The surface covered by the starting nanobody was a largely hydrophobic, mostly helical patch on a helix-turn-helix transcriptional regulator from Spirochaetales. The structures and outcomes described here were computed, not measured.

Target sequence: METKMIGEAIRQLRLAQNMTQQDLMDRAHLTRSQIHYIEKNKRTPRKQTLENISAAFGMSLFELLSYVFQ

Starting nanobody: QVQLVESGGGLVQAGGSLRLSCAASGRTDSINIMGWFRQAPGKEREFVAAIVLIYDITYYADSVKGRFTISRDNAKNTVYLQMNSLKPEDTAVYYCAALLDYTSLYRAEAYDYWGQGTQVTVSS

Predicted structure:
């Protein structure tokens, strides 16, 4: 019943898929600064950015957010 | 803080439609998710629909999929519930709720702010 923030969910999914931050940066077209702030919940991602991240995981935005809300 | 005001409830015949509105005021920039719940007499409050505001992603209870649509008007800080093909089983007090965190949007206990409720009565 712990609150799951979007950034922590992204980190957990990345690690579950054996991806480095560099792998995610490459697949989602992100800078290292963006990945750092997103995974630490310092900034809420814009919709297009989150769509790129979900696609990098092979997921739709709906599926990614469903993982957060479980 | 946040205030939520529902409107649009009423009496309607089965097969009819209603559109509920929820106007948010106060510190609305902190709201991430808006939801609709309903409570029939003698039953627990149940999830109906929710919208993740910044991403415009919607979720529905199975009992209302295809009949109800949640939407929002960014300019007015207002969320709507369009209810079509209404059934007597849809009779309940409908509540608007606001959730500040990205957590389980299905659980009423997770929501931080609630409206007063609006009665929807569907007659046969």
């Amino acid at each position: 019943m712990e609150t799951k923030m979007i950034g922590e969910a992204i980190r957990q999914l990345r690690l579950a898929q054996n991806m480095t931050q560099q792998d995610l940066m490459d697949r989602a077209h992100l800078t290292r600064s963006q990945i750092h702030y997103i995974e630490k919940n310092k900034r809420t991602p814009r919709k297009q950015t989150l769509e790129n991240i979900s696609a990098a995981f092979g997921m739709s935005l709906f599926e990614l957010l469903s993982y957060v809300f479980q | 803080q946040v205030q939520l005001v529902e409107s649009g409830g009423g009496l309607v015949q089965a097969g009819g439609s209603l559109r509920l509105s929820c106007a948010a005021s106060g510190r609305t920039d902190s709201i991430n998710i808006m939801g609709w719940f309903r409570q029939a007499p003698g039953k627990e409050r149940e999830f109906v629909a929710a919208i993740v505001l910044i991403y415009d992603i919607t979720y529905y209870a199975d009992s209302v999929k295809g009949r109800f649509t949640i939407s929002r008007d960014n300019a007015k800080n207002t969320v709507y519930l369009q209810m079509n093909s209404l059934k007597p089983e849809d009779t309940a007090v409908y509540y608007c709720a606001a959730l500040l965190d990205y957590t389980s949007l299905y659980r009423a206990e997770a929501y931080d702010y609630w409206g007063q409720g609006t009665q929807v009565t569907v007659s046969s």

Numbering runs sequentially along each chain, not by an antibody scheme. The patch included the target's helical I6, K47, L50, L61, F62, L65, S66 and F69, with P45 in a loop. Every replacement was in the binder, and each candidate was built on and compared with the reference, the best design up to that point.

## Candidate 1: Y102→F and L105→T

In CDR3, Y102 lay against target I6 and F69, and L105 against F69. When both replacements were modeled, the stability of the complex was about unchanged, and neither was kept. F102 held the same partners and added target T44, T105 still met F69, and binder Y55 lost target I6. The tyrosine hydroxyl and the full leucine side chain both seemed dispensable.

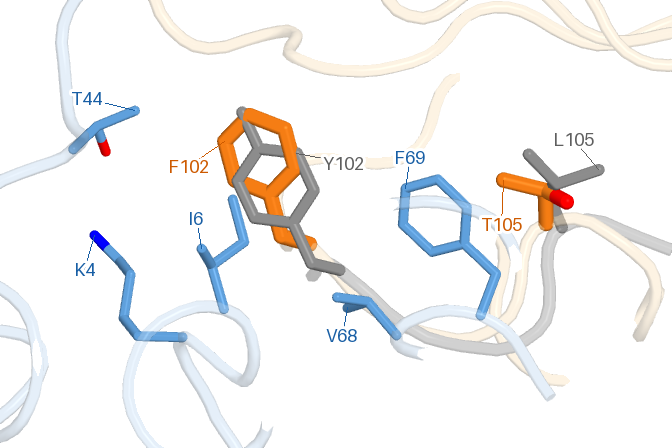
Y102→F and L105→T near target I6, T44 and F69, with old side chains gray, new ones orange and target residues blue. Throughout, dashed lines are the polar contacts of just the one model drawn; the text goes by what most predictions agree on, which may be fewer bonds.

## Candidate 2: S104→P

S104 in CDR3 made a hydrogen bond to the backbone of target F69. For this variant, we would have expected weaker binding than the reference's, and it was dropped. No reliable pose emerged. Proline cannot donate a hydrogen bond and restricts the backbone, which may not have suited the loop as it then stood.

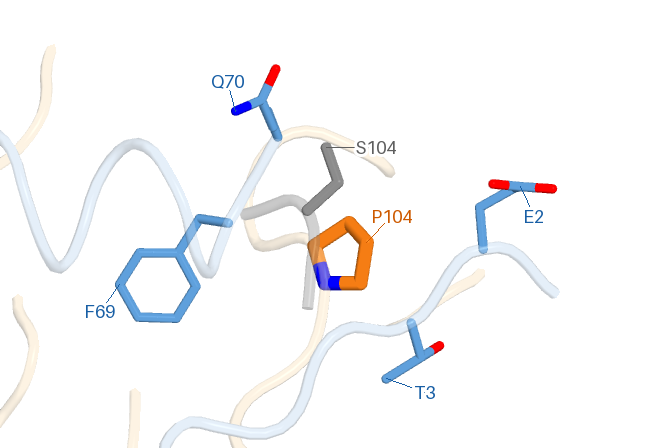
S104→P near target E2, T3, F69 and Q70.

## Candidate 3: V52→Y and T103→I

V52 in CDR2 rested on target F69, while T103 in CDR3 only grazed target T3 and F69. The predicted call was that binding fell sharply, and the pair was discarded. The model could not place the binder with confidence. Tyrosine may have crowded F69, but its effect could not be separated from the isoleucine's.

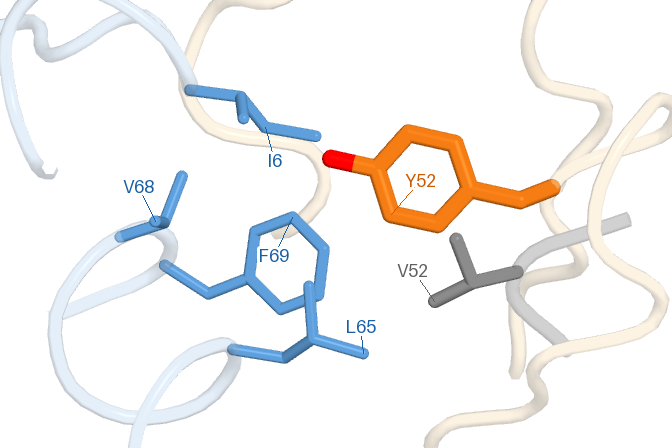
V52→Y near target I6, L65, V68 and F69.

## Candidate 4: I31→T

I31 in CDR1 had no consistent contact with the target. With threonine there, the modeled binder appeared to hold about as tightly, and the reference stood. T31 also stayed clear of the target. Binder S104 lost its hydrogen bond to target F69 at no evident cost, so losing that bond was probably not the whole explanation for candidate 2.

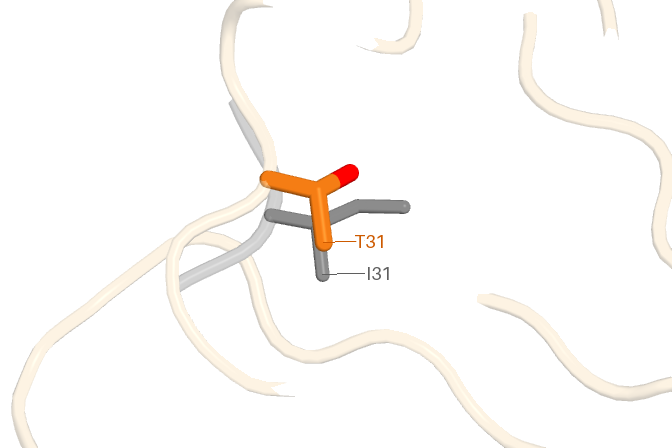
I31→T, with no target residue close enough to be drawn.

## Candidate 5: Y55→W

Y55 in CDR2 nestled among target I6, K47, L50 and L65. It hydrogen-bonded to the backbone of target P45 and, through its own backbone, to K47. When tryptophan was modeled, the complex was destabilized, so tyrosine stayed. There was no dependable pose to inspect. Tryptophan is wider and lacks the hydroxyl, so it probably could not reproduce that combination of fit and polar contact.

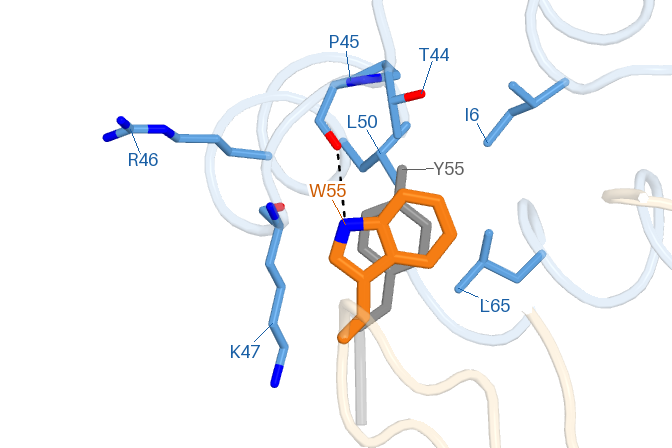
Y55→W among target I6, P45, K47, L50 and L65.

## Candidate 6: I33→M and L105→F

I33 in CDR1 and L105 in CDR3 both leaned on target F69. We would have expected this variant to bind more weakly than the reference, and it was set aside. Its placement was uncertain. A longer or bulkier side chain may have disturbed the packing around F69, though neither replacement was tested alone.

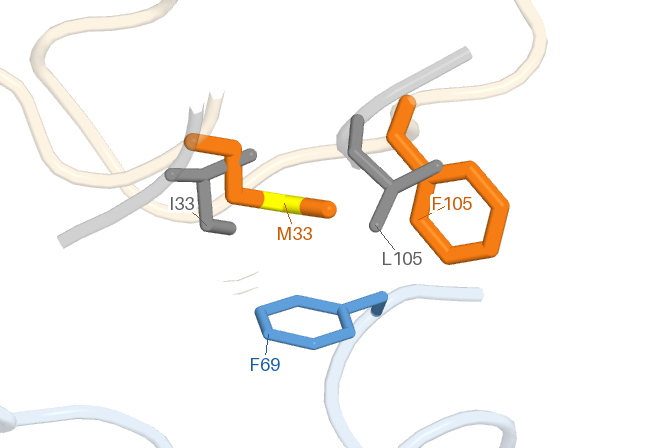
I33→M and L105→F around target F69.

## Candidate 7: Y59→F and L105→P

Y59 in CDR2 touched target F62 and F69 and hydrogen-bonded to the backbone of F62 and S66, while L105 met F69. The predicted call was a large rise in binding, and this became the reference.

F59 gave up the hydrogen bonds but lay along target F62, L65, S66 and F69. P105 kept the F69 contact, and binder Y102 traded F69 for target T44. A plain ring may have seated better on this hydrophobic helix, whose backbone already has hydrogen-bonding partners, and proline may have steadied CDR3. The gain belonged to the pair.

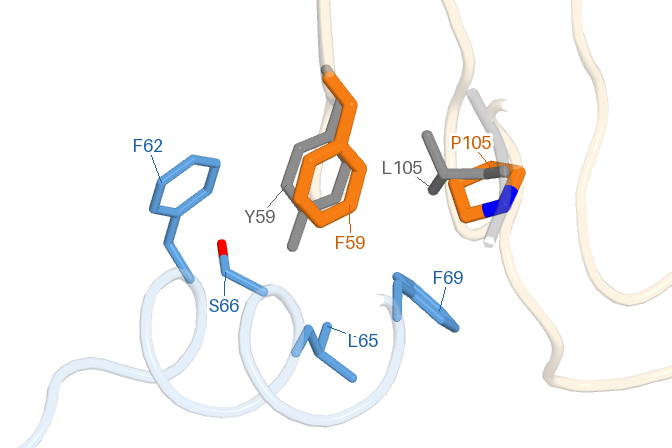
Y59→F and L105→P near target F62, L65, S66 and F69.

## Candidate 8: Y55→Q and F59→Y

Y55 still sat among target I6, K47, L50 and L65 and bonded to P45, and F59 spanned F62, L65, S66 and F69. With these replacements, the binder appeared less tightly bound in the model, and both were rejected. Q55 reached only target L61, and Y59 only F69. Binder I54 picked up target K47, L50 and L61, while binder I57 lost L65. The neighboring isoleucine apparently filled in without making good the lost ring contacts.

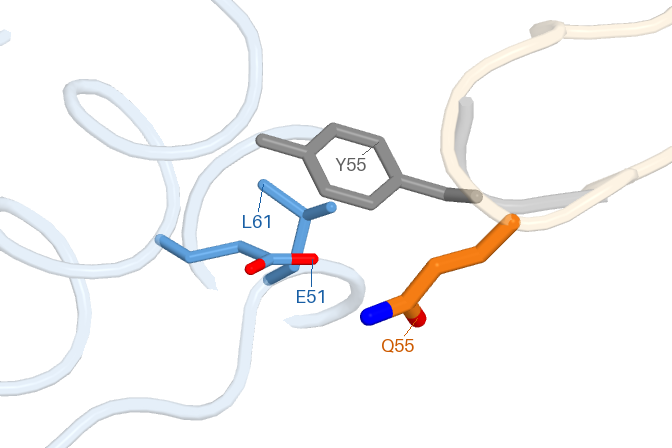
Y55→Q near target E51 and L61, with the old binder laid onto the new pose.

## Candidate 9: F59→K and T103→Q

F59 covered target F62, L65, S66 and F69, and T103 touched target T3. When the pair was modeled, the complex was strongly destabilized, leaving the reference unchanged. No convincing pose was found. Placing lysine's charge against a hydrophobic helix face was a plausible cause, although the glutamine may have contributed.

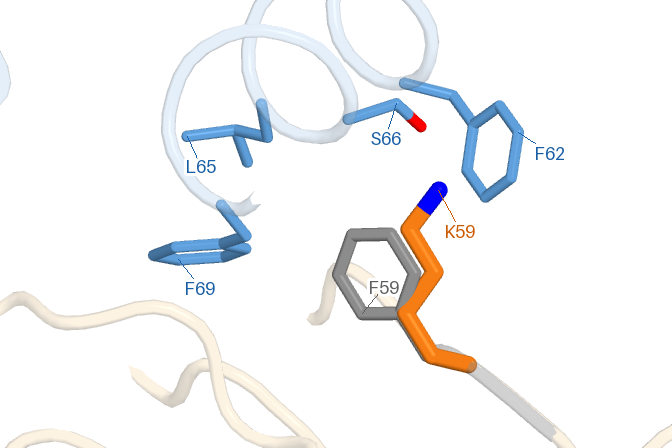
F59→K laid onto the earlier pose, near target F62, L65, S66 and F69.

## Candidate 10: S104→W

In this reference, S104 only brushed target F69. For the tryptophan variant, we would have expected much weaker binding, and it went no further. The model gave no trustworthy arrangement. Such a large ring may not have fitted between CDR3 and the target's two termini, which lay close together here.

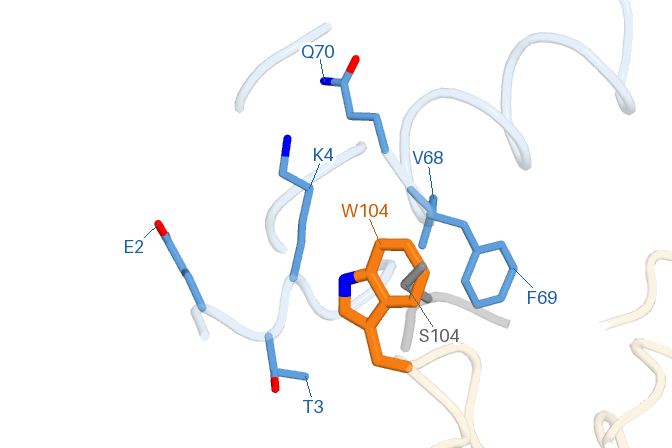
S104→W near target E2, T3, K4, V68, F69 and Q70.

## Candidate 11: Y55→R and I57→V

Y55 held its site among target I6, P45, K47, L50 and L65, and I57 in CDR2 contacted target L61, F62 and L65. The predicted call was a steep drop in binding, and the pair was not adopted.

R55 moved to target E51 and L61, forming a salt bridge with E51, and V57 retained F62 and L65. Binder I54 gained target K47 and L50, while target L65 lost binder F59 and gained binder V52. An exposed salt bridge was probably poor compensation for the tyrosine's packing.

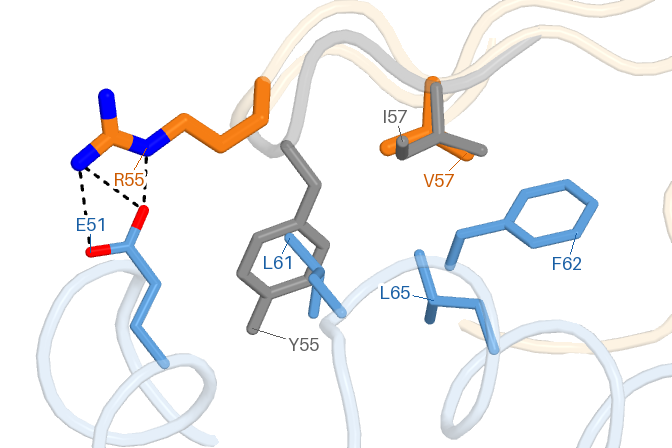
Y55→R and I57→V near target E51, L61, F62 and L65, with the old binder laid onto the new pose.

## Candidate 12: S104→P

S104 still made only glancing contact with target F69, now with P105 as its neighbor. With proline at 104, the modeled binder appeared to bind more tightly, and it became the reference.

P104 settled against target F69 and binder Y106 joined it there, although binder Y55 lost its backbone hydrogen bond to target K47. The same replacement had been unfavorable in candidate 2, before F59 and P105 were present. The surrounding loop may now have accommodated proline, whose ring offered F69 a nonpolar surface.

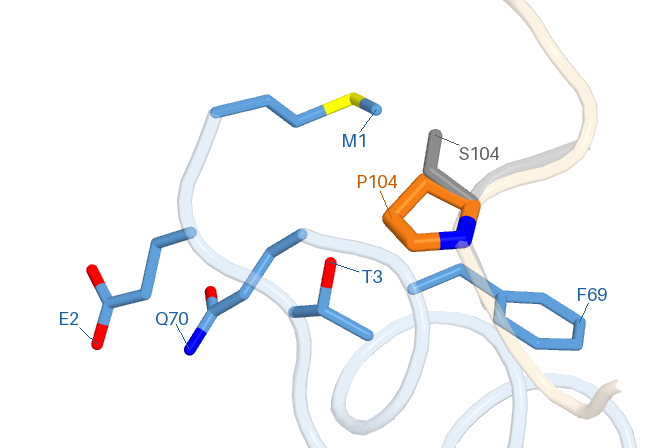
S104→P near target M1, E2, T3, F69 and Q70.

## Candidate 13: Y55→A and Y106→F

Y55 contacted target I6, K47, L50 and L65 and bonded to P45, while Y106 in CDR3 rested on target F69. When these replacements were modeled, the complex was greatly destabilized, and neither was retained.

The binder shifted, with A55 just skimming target F62 and L65 and F106 making no lasting contact. Binder I54 gained target K47 and L65, and Y102 gained L50, but I57 lost L61 and F59 lost F62 and L65. Removing the ring at 55 probably unseated CDR2, though the change at 106 was not isolated.

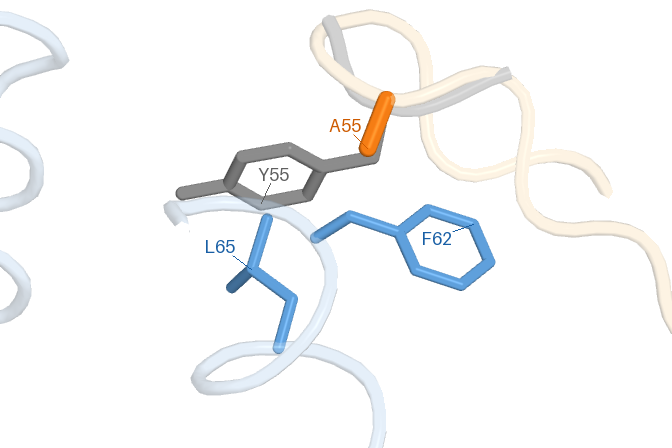
Y55→A near target F62 and L65, with the old binder laid onto the new pose.

## Candidate 14: Y55→S and A110→G

Y55 had those same target partners, whereas A110 in CDR3 had no regular contact. We would have expected binding far weaker than the reference's, and the variant was abandoned. Its pose was unresolved. Serine has a hydroxyl but probably lacked the reach to bond to target P45 or fill the site; glycine may also have loosened CDR3.

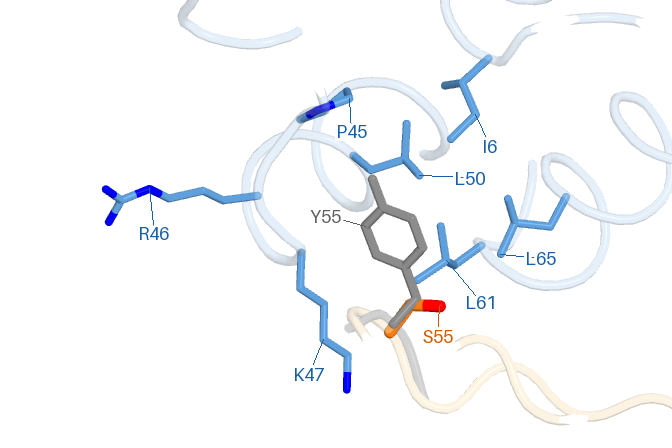
Y55→S laid onto the earlier pose, near target I6, P45, K47, L50 and L65.

## Candidate 15: I57→R and P105→Q

I57 sat against target L61, F62 and L65, and P105 against target F69. The predicted call was that binding was far down, so both original residues stayed. The binder could not be reliably positioned. Each replacement put a flexible, polar side chain against hydrophobic partners, and either could have been responsible.

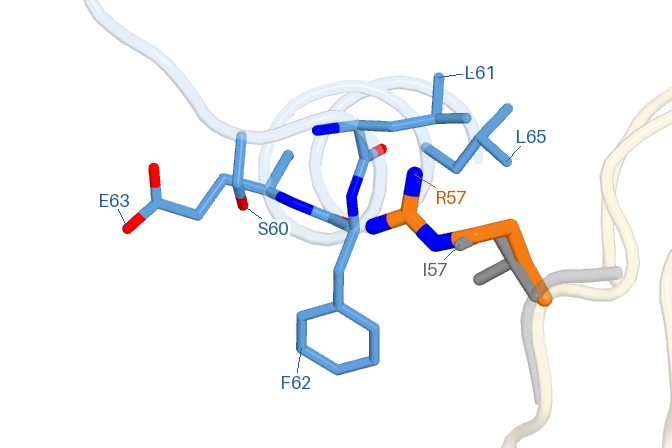
I57→R laid onto the earlier pose, near target L61, F62, E63 and L65.

## Candidate 16: F59→L and Y106→T

F59 touched target F62, L65 and F69, and Y106 also met F69. With this pair, the modeled binder appeared much less tightly bound, and the reference held. No credible pose resulted. Both replacements removed aromatic rings, suggesting that flat contact area mattered at one or both positions, even though leucine kept 59 hydrophobic.

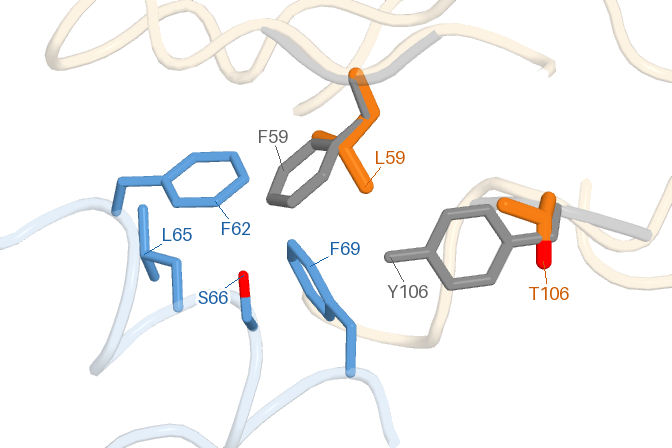
F59→L and Y106→T laid onto the earlier pose, near target F62, L65, S66 and F69.

## Candidate 17: I57→V and A110→P

I57 contacted target L61, F62 and L65, and A110 stood apart from the interface. When the pair was modeled, the complex was stabilized, and it became the reference. V57 kept the same partners and P110 made no steady contact, so the contacts did not explain the gain. Proline may have stiffened CDR3. Valine's compatibility here also suggested that arginine had been the main problem in candidate 11.

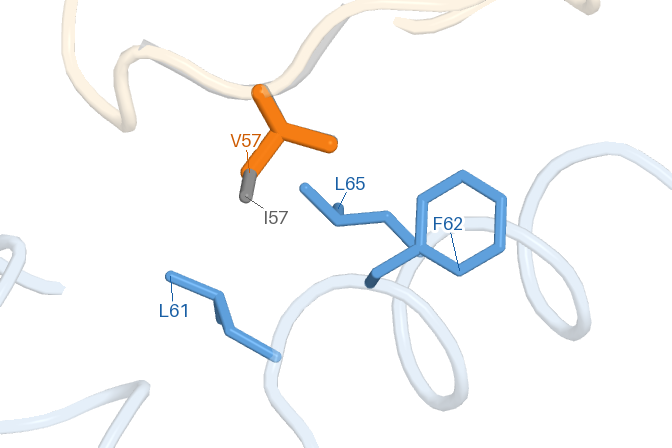
I57→V near target L61, F62 and L65.

## Candidate 18: F59→R and L100→T

F59 lay along target F62, L65, S66 and F69, while L100 in CDR3 had no persistent target contact. We would have expected this variant to bind far more weakly, and it was not kept. No well-defined pose appeared. As with lysine, a charge probably suited this helix face poorly, though threonine could have altered the loop.

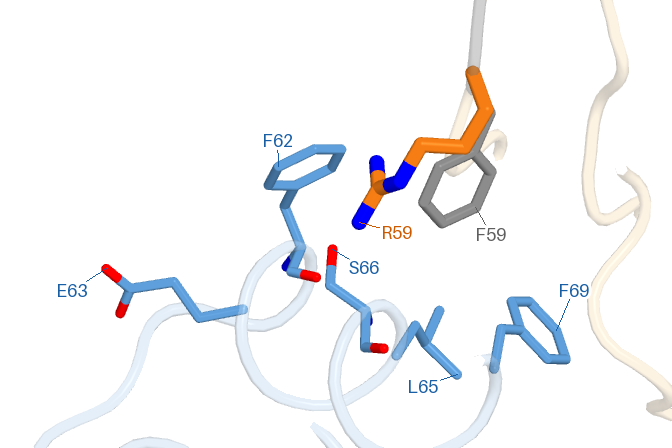
F59→R near target F62, E63, L65, S66 and F69, laid onto the earlier pose.

## The resulting design and the target's preferences

The best design was candidate 17, carrying I57→V, Y59→F, S104→P, L105→P and A110→P. It was predicted to bind far better than the start, with moderate confidence in its interface.

Final sequence: QVQLVESGGGLVQAGGSLRLSCAASGRTDSINIMGWFRQAPGKEREFVAAIVLIYDVTFYADSVKGRFTISRDNAKNTVYLQMNSLKPEDTAVYYCAALLDYTPPYRAEPYDYWGQGTQVTVSS

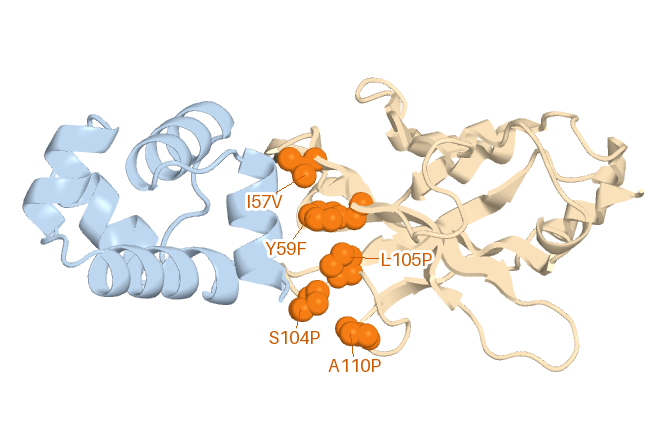
The final complex, with the target pale blue, the binder pale orange and side chains that differ from the start as orange spheres.

The predictions favored tyrosine at binder position 55, filling the site formed by target I6, K47, L50 and L65 and hydrogen-bonding to the P45 backbone. Every candidate that replaced it fared worse. Along target L61, F62, L65 and S66, they favored a branched hydrophobic residue at binder 57 and phenylalanine at 59, although the evidence for both came from paired replacements.

Target F69 was the other hub, surrounded by binder I33, V52, F59, Y102, P104, P105 and Y106. Compact nonpolar residues and flanking aromatic rings suited it, with proline at 104 favored only once F59 and P105 were in place. At the edge, binder D101 met target E2, Y102 reached T3, I6 and T44, and P104 touched M5. The predictions argued against charges at binder 55, 57 and 59, extra bulk around target F69, and giving up close hydrophobic packing for a salt bridge.